Interviewer: The binder covers a helical surface of the ATP synthase F1 subunit delta from Flammeovirgaceae, a hydrophobic patch bordered by polar and charged residues.

The target: MSAQSRVAVRYADALMSIAKEQNTLDAIRDNMEDIHDTISGSRELKTLLKSPIVPSEKKQNILDALFAEKVNPVVKNLLALLCDKDRTEVLDAIAVSYIEKYRNLNGIQKAIVVTAIELDEEMRADFVNKVKEISGKDKVELTSLVDSSIIGGYILTVDDREIDASISSKFRALRRELVA

The starting minibinder: DEDEDEDLLEILVLLLQDFFKELVKEAKKKGGGKISKEELKEALKKFFEMVRRAYRNVRRERRRRQ

This is the structural model for those sequences.
Amino acid sequence: MSAQSRVAVRYADALMSIAKEQNTLDAIRDNMEDIHDTISGSRELKTLLKSPIVPSEKKQNILDALFAEKVNPVVKNLLALLCDKDRTEVLDAIAVSYIEKYRNLNGIQKAIVVTAIELDEEMRADFVNKVKEISGKDKVELTSLVDSSIIGGYILTVDDREIDASISSKFRALRRELVA
Amino acid sequence: DEDEDEDLLEILVLLLQDFFKELVKEAKKKGGGKISKEELKEALKKFFEMVRRAYRNVRRERRRRQ
């Protein structure tokens, strides 16, 4: 585990423990999801948070503008603390770590499905049921992604297991068999 | 490990600082806008009890993972 990962886990452990004491687990999970989604959706923000030359005051002002009135005071204090310690580069890792701990605490199975076209509600429900069967868990958080390069079928990831049922993979396997 | 434990305590104190501010605010509200030494001591005691519980929860989870 990298030094940055250990730092991120330490902050996430602190957040989780406080959230348990204050009964704010869900509110802080929502805040962590918003932070993660915002960072994932902005290359400029990612670059700013990792920059060693952008002043901490500027990072603070931007994070306040994006989040300060929307988040739990504990999260607002986290943002200020990371700016003060010049550790904003681990903010996204903290959010991801907290969300993972939240899922583990609540017995929620995360799964990612990649398809060639967007899922409708019925297809989504089918994948949710498949994940329940595979994992044995009653709660599923399914993320769906579209990648037309797989041509058809799906790629389903549950924890560290990957089920590649894509047409592109089957074509590559057939091609390897025919090349002798 | 001693440095990691101190970092955790500092993190908890700083993340919880608004909880302490609210304890003082409530004590002042009951005391007509002022806080006595005894009320301040009680607010500090409640604050550090919260910090200690949060710290113990993290330490307990680390022992389980080991």

How do we judge substitutions in the binder?

Designer: Each mutant is built on the incumbent, the best design so far, and compared with it. All structures and outcomes here are computed, not measured.

Interviewer: What about glutamine in place of Asp7, tyrosine in place of Leu14 and alanine in place of Arg53?

Designer: Asp7 forms salt bridges with target Arg10 and Arg87, Leu14 touches target Leu81, and Arg53 pairs with target Glu21. The mutant ranks far lower, with no reliable pose. Lost charges and added bulk may both contribute.

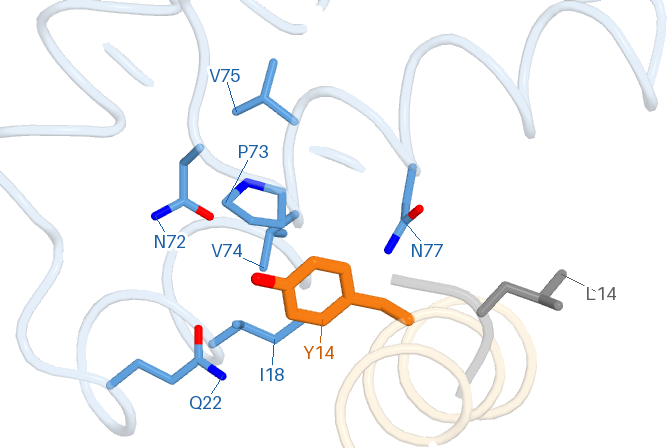
Tyrosine (orange) in place of Leu14 (gray), overlaid on the earlier pose near target Pro73, Val74 and Asn77 (blue). In every panel, a dashed line is a polar contact in that particular model; the text goes by what most predictions agree on, which may be fewer bonds.

Interviewer: And glycine in place of Asp18?

Designer: Asp18 rests against target Pro73 and hydrogen-bonds to target Asn77. The substitution is predicted to impair binding. Glycine only grazes Asn77, and binder Gln17 loses its packing there, suggesting that aspartate steadies this edge.

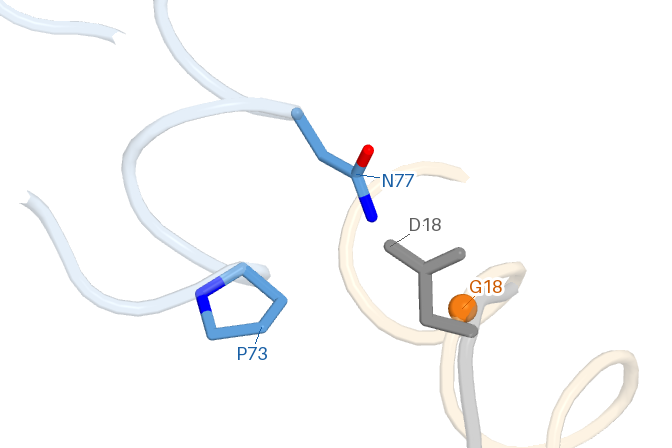
Glycine in place of Asp18, by target Pro73 and Asn77.

Interviewer: Leucine in place of Arg65?

Designer: Arg65 pairs with target Asp13 but lies near the positive target Lys101. The ranking hardly moves. Leucine makes no lasting contact, so losing the attraction and the repulsion may balance out. Arginine stays.

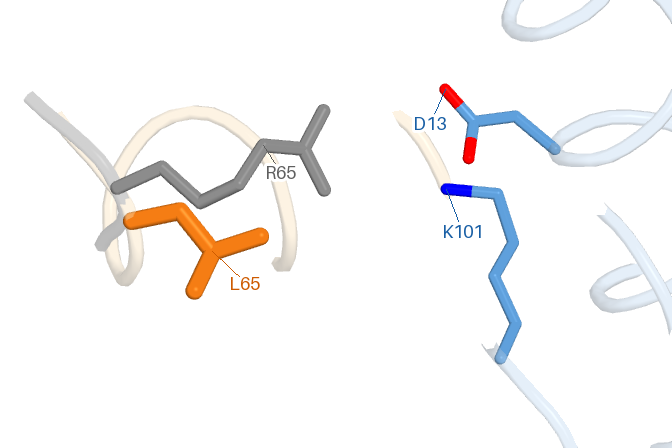
Leucine in place of Arg65, with target Asp13 and Lys101.

Interviewer: Glutamate in place of Met50?

Designer: Met50, on the second helix, leans against target Glu21. This mutant comes out far behind in the prediction and cannot be placed reliably, perhaps because the two carboxylates repel.

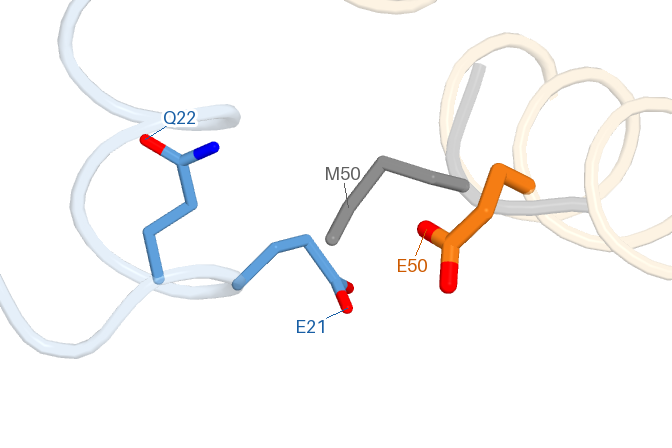
Glutamate in place of Met50, overlaid near target Glu21 and Gln22.

Interviewer: How about histidine in place of Leu12, with leucine in place of both Phe19 and Arg53?

Designer: Leu12 covers target Ala14 and Ile18, Phe19 brushes target Gln22, and Arg53 bridges to target Glu21. The set is expected to reduce affinity sharply. No clear pose emerges; polar histidine and the missing bridge are both suspects.

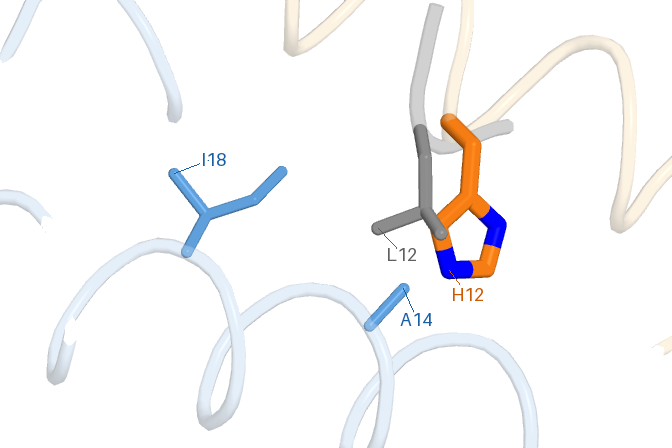
Histidine in place of Leu12, by target Ala14 and Ile18.

Interviewer: Tyrosine in place of Leu15?

Designer: Binder Leu15 nestles among target Ile18, Asn77 and Leu78, with a backbone hydrogen bond to Asn77. Tyrosine ranks far lower. The pose is uncertain, but the ring is probably too large for this site.

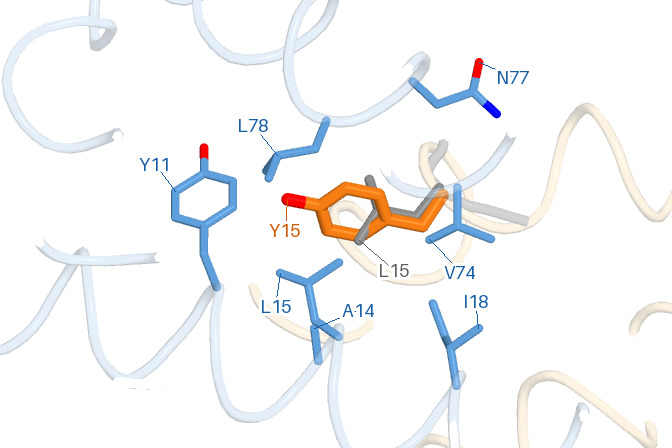
Tyrosine in place of Leu15, overlaid near target Ile18, Asn77 and Leu78.

Interviewer: Phenylalanine in place of Leu15, with glutamate in place of both Asp18 and Arg62?

Designer: Leu15 fills that same site, Asp18 meets target Pro73 and Asn77, and Arg62 has no steady partner. Together these are predicted to impair binding severely. No dependable pose remains; aromatic bulk may again matter, though it isn't isolated here.

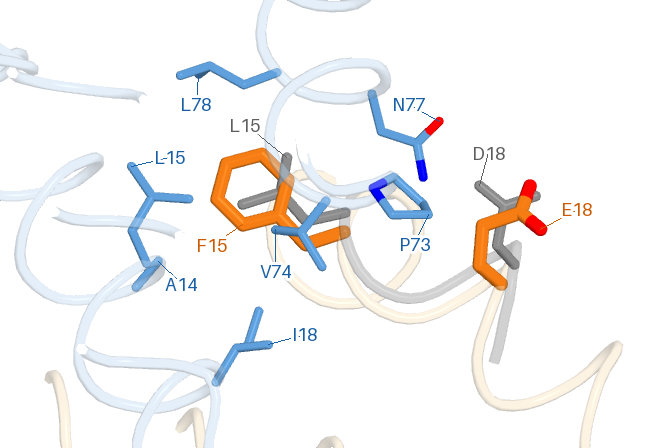
Phenylalanine in place of Leu15 and glutamate in place of Asp18, near target Ile18, Pro73 and Asn77.

Interviewer: Aspartate in place of Glu10, leucine in place of Arg53 and tyrosine in place of Asn57?

Designer: Glu10 pairs with target Lys85, while Arg53 and Asn57 hold target Glu21. The mutant ranks far lower, its placement unresolved. Disturbing several polar links at once may be responsible.

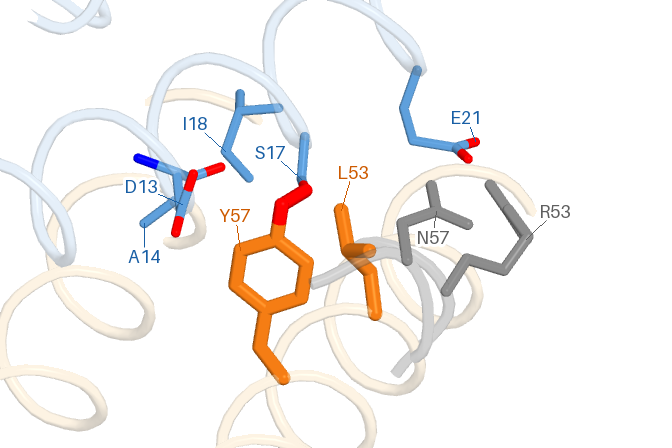
Leucine in place of Arg53 and tyrosine in place of Asn57, near target Ser17 and Glu21.

Interviewer: Valine in place of Leu14, glycine in place of Gln17 and glutamate in place of Asn57?

Designer: The originals contact target Leu81, Asn77 and Glu21, respectively. The prediction is about level, so the incumbent stays. Valine keeps Leu81 and adds a backbone hydrogen bond to Asn77, glycine scarcely reaches Asn77, and glutamate pairs with target Lys20. Gains may offset losses.

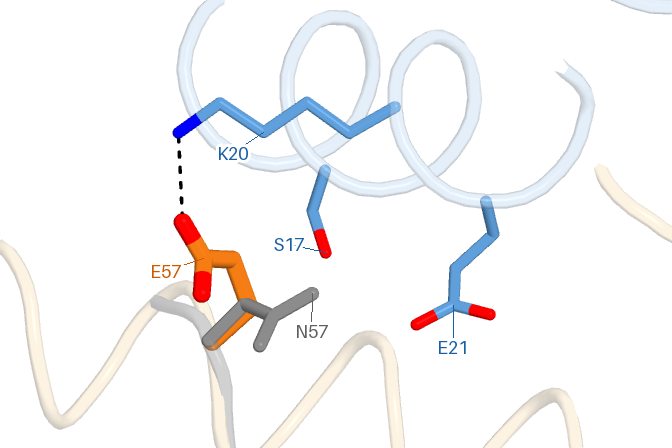
Glutamate in place of Asn57, by target Ser17, Lys20 and Glu21.

Interviewer: Glutamate in place of Leu8, lysine in place of Leu12 and phenylalanine in place of Leu15?

Designer: Leu8 skims target Arg10 and Ala14, and the other two leucines share target Ile18. This is expected to reduce affinity greatly. There is no trustworthy pose, plausibly because charge and bulk disrupt the hydrophobic face.

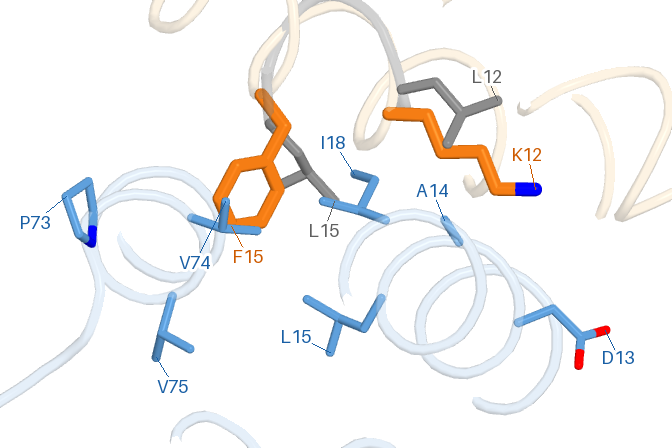
Phenylalanine in place of Leu15 and lysine in place of Leu12, overlaid near target Ala14 and Ile18.

Interviewer: Valine in place of Leu14, alone?

Designer: Leu14 lies against target Leu81. Valine ranks higher, and this mutant becomes the incumbent. It retains that contact and gains the backbone hydrogen bond to target Asn77. Binder Glu4 and Leu8 now press on target Arg10, and binder Leu15 reaches the target's own Leu15. The shorter side chain may let the helix settle closer.

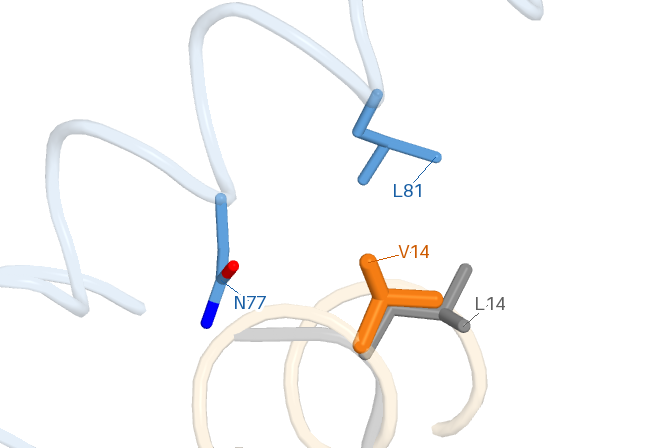
Valine in place of Leu14, by target Asn77 and Leu81.

Interviewer: Proline in place of Leu8?

Designer: Leu8 now sits against target Arg10 and Ala14. Proline comes out far behind in the prediction. It has no stable contact, and binder Glu4 and Asp7 lose packing on Arg10, although binder Asp3 gains salt bridges. Proline probably distorts the helix.

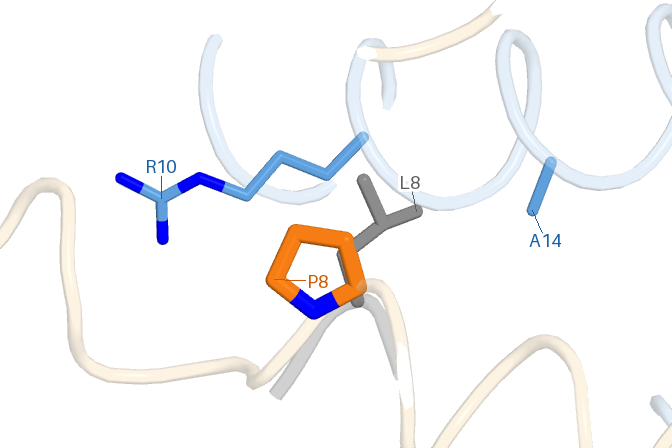
Proline in place of Leu8, with target Arg10 and Ala14.

Interviewer: Serine in place of Leu12?

Designer: Leu12 covers target Ala14 and Ile18. Serine is predicted to impair binding greatly, leaving no convincing pose. It seems too small and polar for this patch.

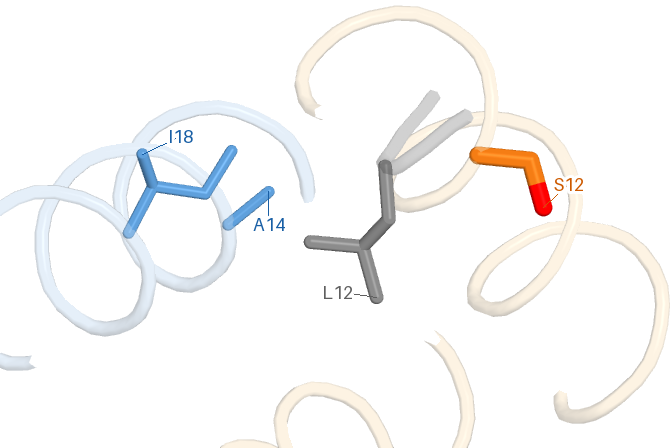
Serine in place of Leu12, overlaid near target Ala14 and Ile18.

Interviewer: Tyrosine in place of Asp7?

Designer: Asp7 bridges to target Arg10 and Arg87. The mutant ranks far lower. Tyrosine finds no steady partner, and binder Leu8 slips off Arg10. These arginines apparently favor a negative neighbor.

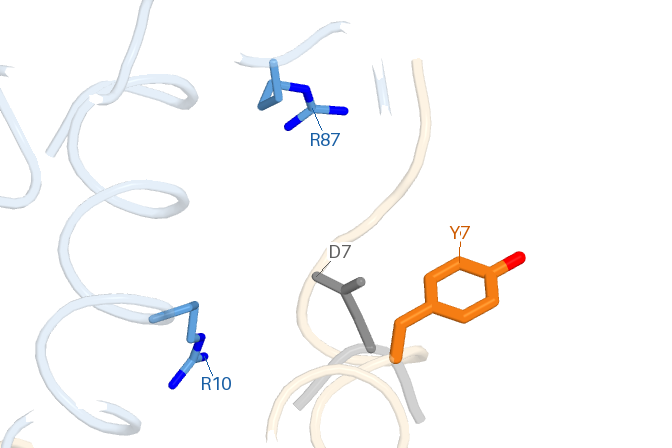
Tyrosine in place of Asp7, with target Arg10 and Arg87.

Interviewer: And tyrosine in place of Leu12?

Designer: That changes the contact with target Ala14 and Ile18, and is expected to reduce affinity steeply. The pose is unreliable. Taken with serine, this suggests that size and hydrophobicity both matter.

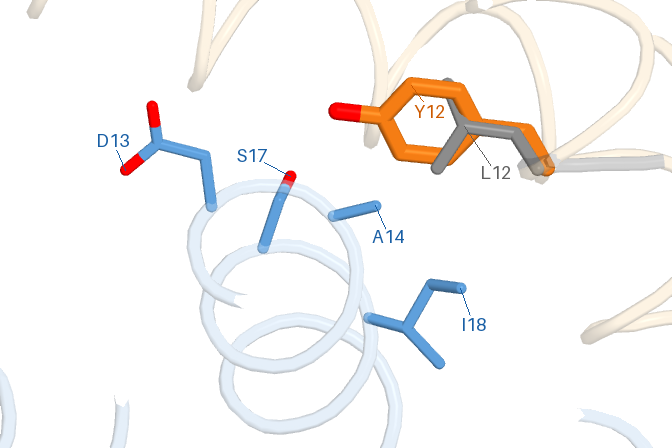
Tyrosine in place of Leu12, near target Ala14, Ser17 and Ile18.

Interviewer: Glutamate in place of both Asp7 and Arg62, with serine in place of Ala54?

Designer: Asp7 pairs with target Arg10 and Arg87, Arg62 now sits near the like-charged Arg10, and Ala54 has a backbone hydrogen bond to target Ser17. The mutant comes out ahead in the prediction and becomes the incumbent. Glu7 keeps only Arg87, while Glu62 bridges to Arg10, and binder Glu4 trades its bridge there for a backbone hydrogen bond. Binder Ser54 and Asn57 hydrogen-bond to Ser17. Turning repulsion into attraction may help, but no single substitution can be credited.

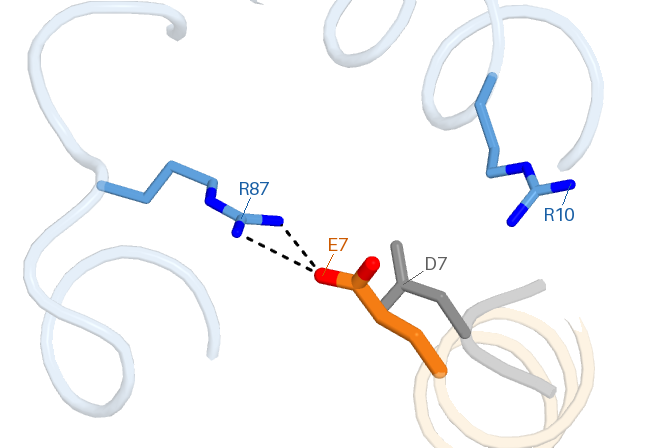
Glutamate in place of Asp7, with target Arg10 and Arg87.

Interviewer: Isoleucine in place of Val14?

Designer: Val14 contacts target Asn77 and Leu81. The two rank about equally, so valine stays. Isoleucine, similarly branched, keeps both contacts, which may explain the tie, though binder Gln17 loses its hydrogen bond to Asn77.

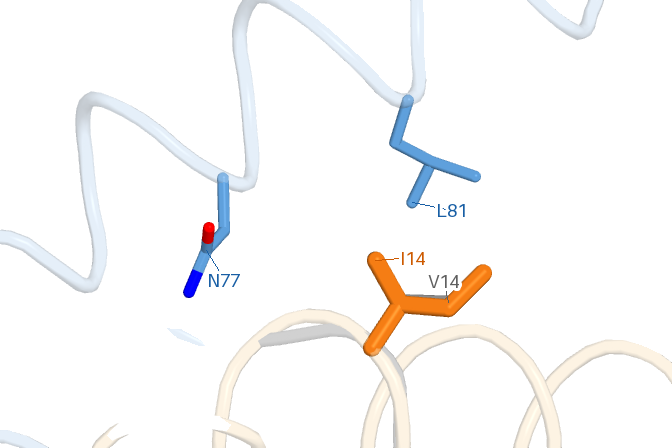
Isoleucine in place of Val14, by target Asn77 and Leu81.

Interviewer: Alanine in place of Leu16, glycine in place of Asp18 and histidine in place of Arg53?

Designer: Leu16 touches target Ile18, Asp18 meets target Pro73 and Asn77, and Arg53 pairs with target Glu21. This mutant ranks lower. Alanine still reaches Ile18, histidine offers Glu21 a hydrogen bond instead of a salt bridge, and binder positions 17 and 18 lose their hydrogen bonds to Asn77. Glycine probably contributes, given its earlier result alone.

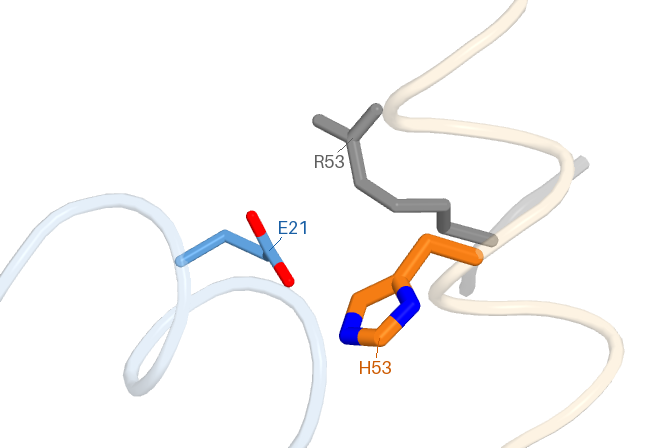
Histidine in place of Arg53, by target Glu21.

Interviewer: Which design leads overall?

Designer: The one carrying Glu7, Val14, Ser54 and Glu62, which ranks far higher than the start and has a confidently predicted interface: DEDEDEELLEILVVLLQDFFKELVKEAKKKGGGKISKEELKEALKKFFEMVRRSYRNVRREERRRQ

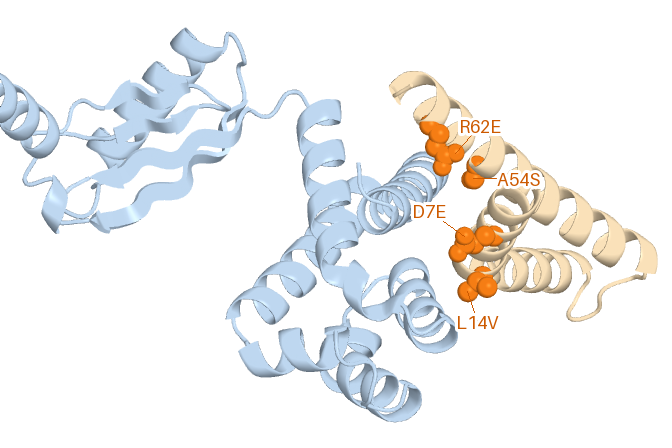
The final complex, with the target pale blue, the binder pale orange and the changed side chains as orange spheres.

Interviewer: What does this target want from a binder?

Designer: The predictions favor an aliphatic face on the binder's first helix: Ile11 against target Tyr11 and Leu81, leucines at 12 and 15 over target Ala14, Ile18 and Leu78, and valine or isoleucine at 14.

Around it, they favor acidic residues at binder positions 7, 10 and 62, facing target Arg87, Lys85 and Arg10, though 10 and 62 change only in combinations. Binder Gln17 and Asp18 supply hydrogen bonds to target Asn77. On the second helix, Met50 and Arg53 meet target Glu21, and small polar residues at 54 and 57 meet target Ser17.

They disfavor aromatics at 12 or 15, polar residues at 12, tyrosine at 7, proline at 8, glycine at 18 and glutamate at 50.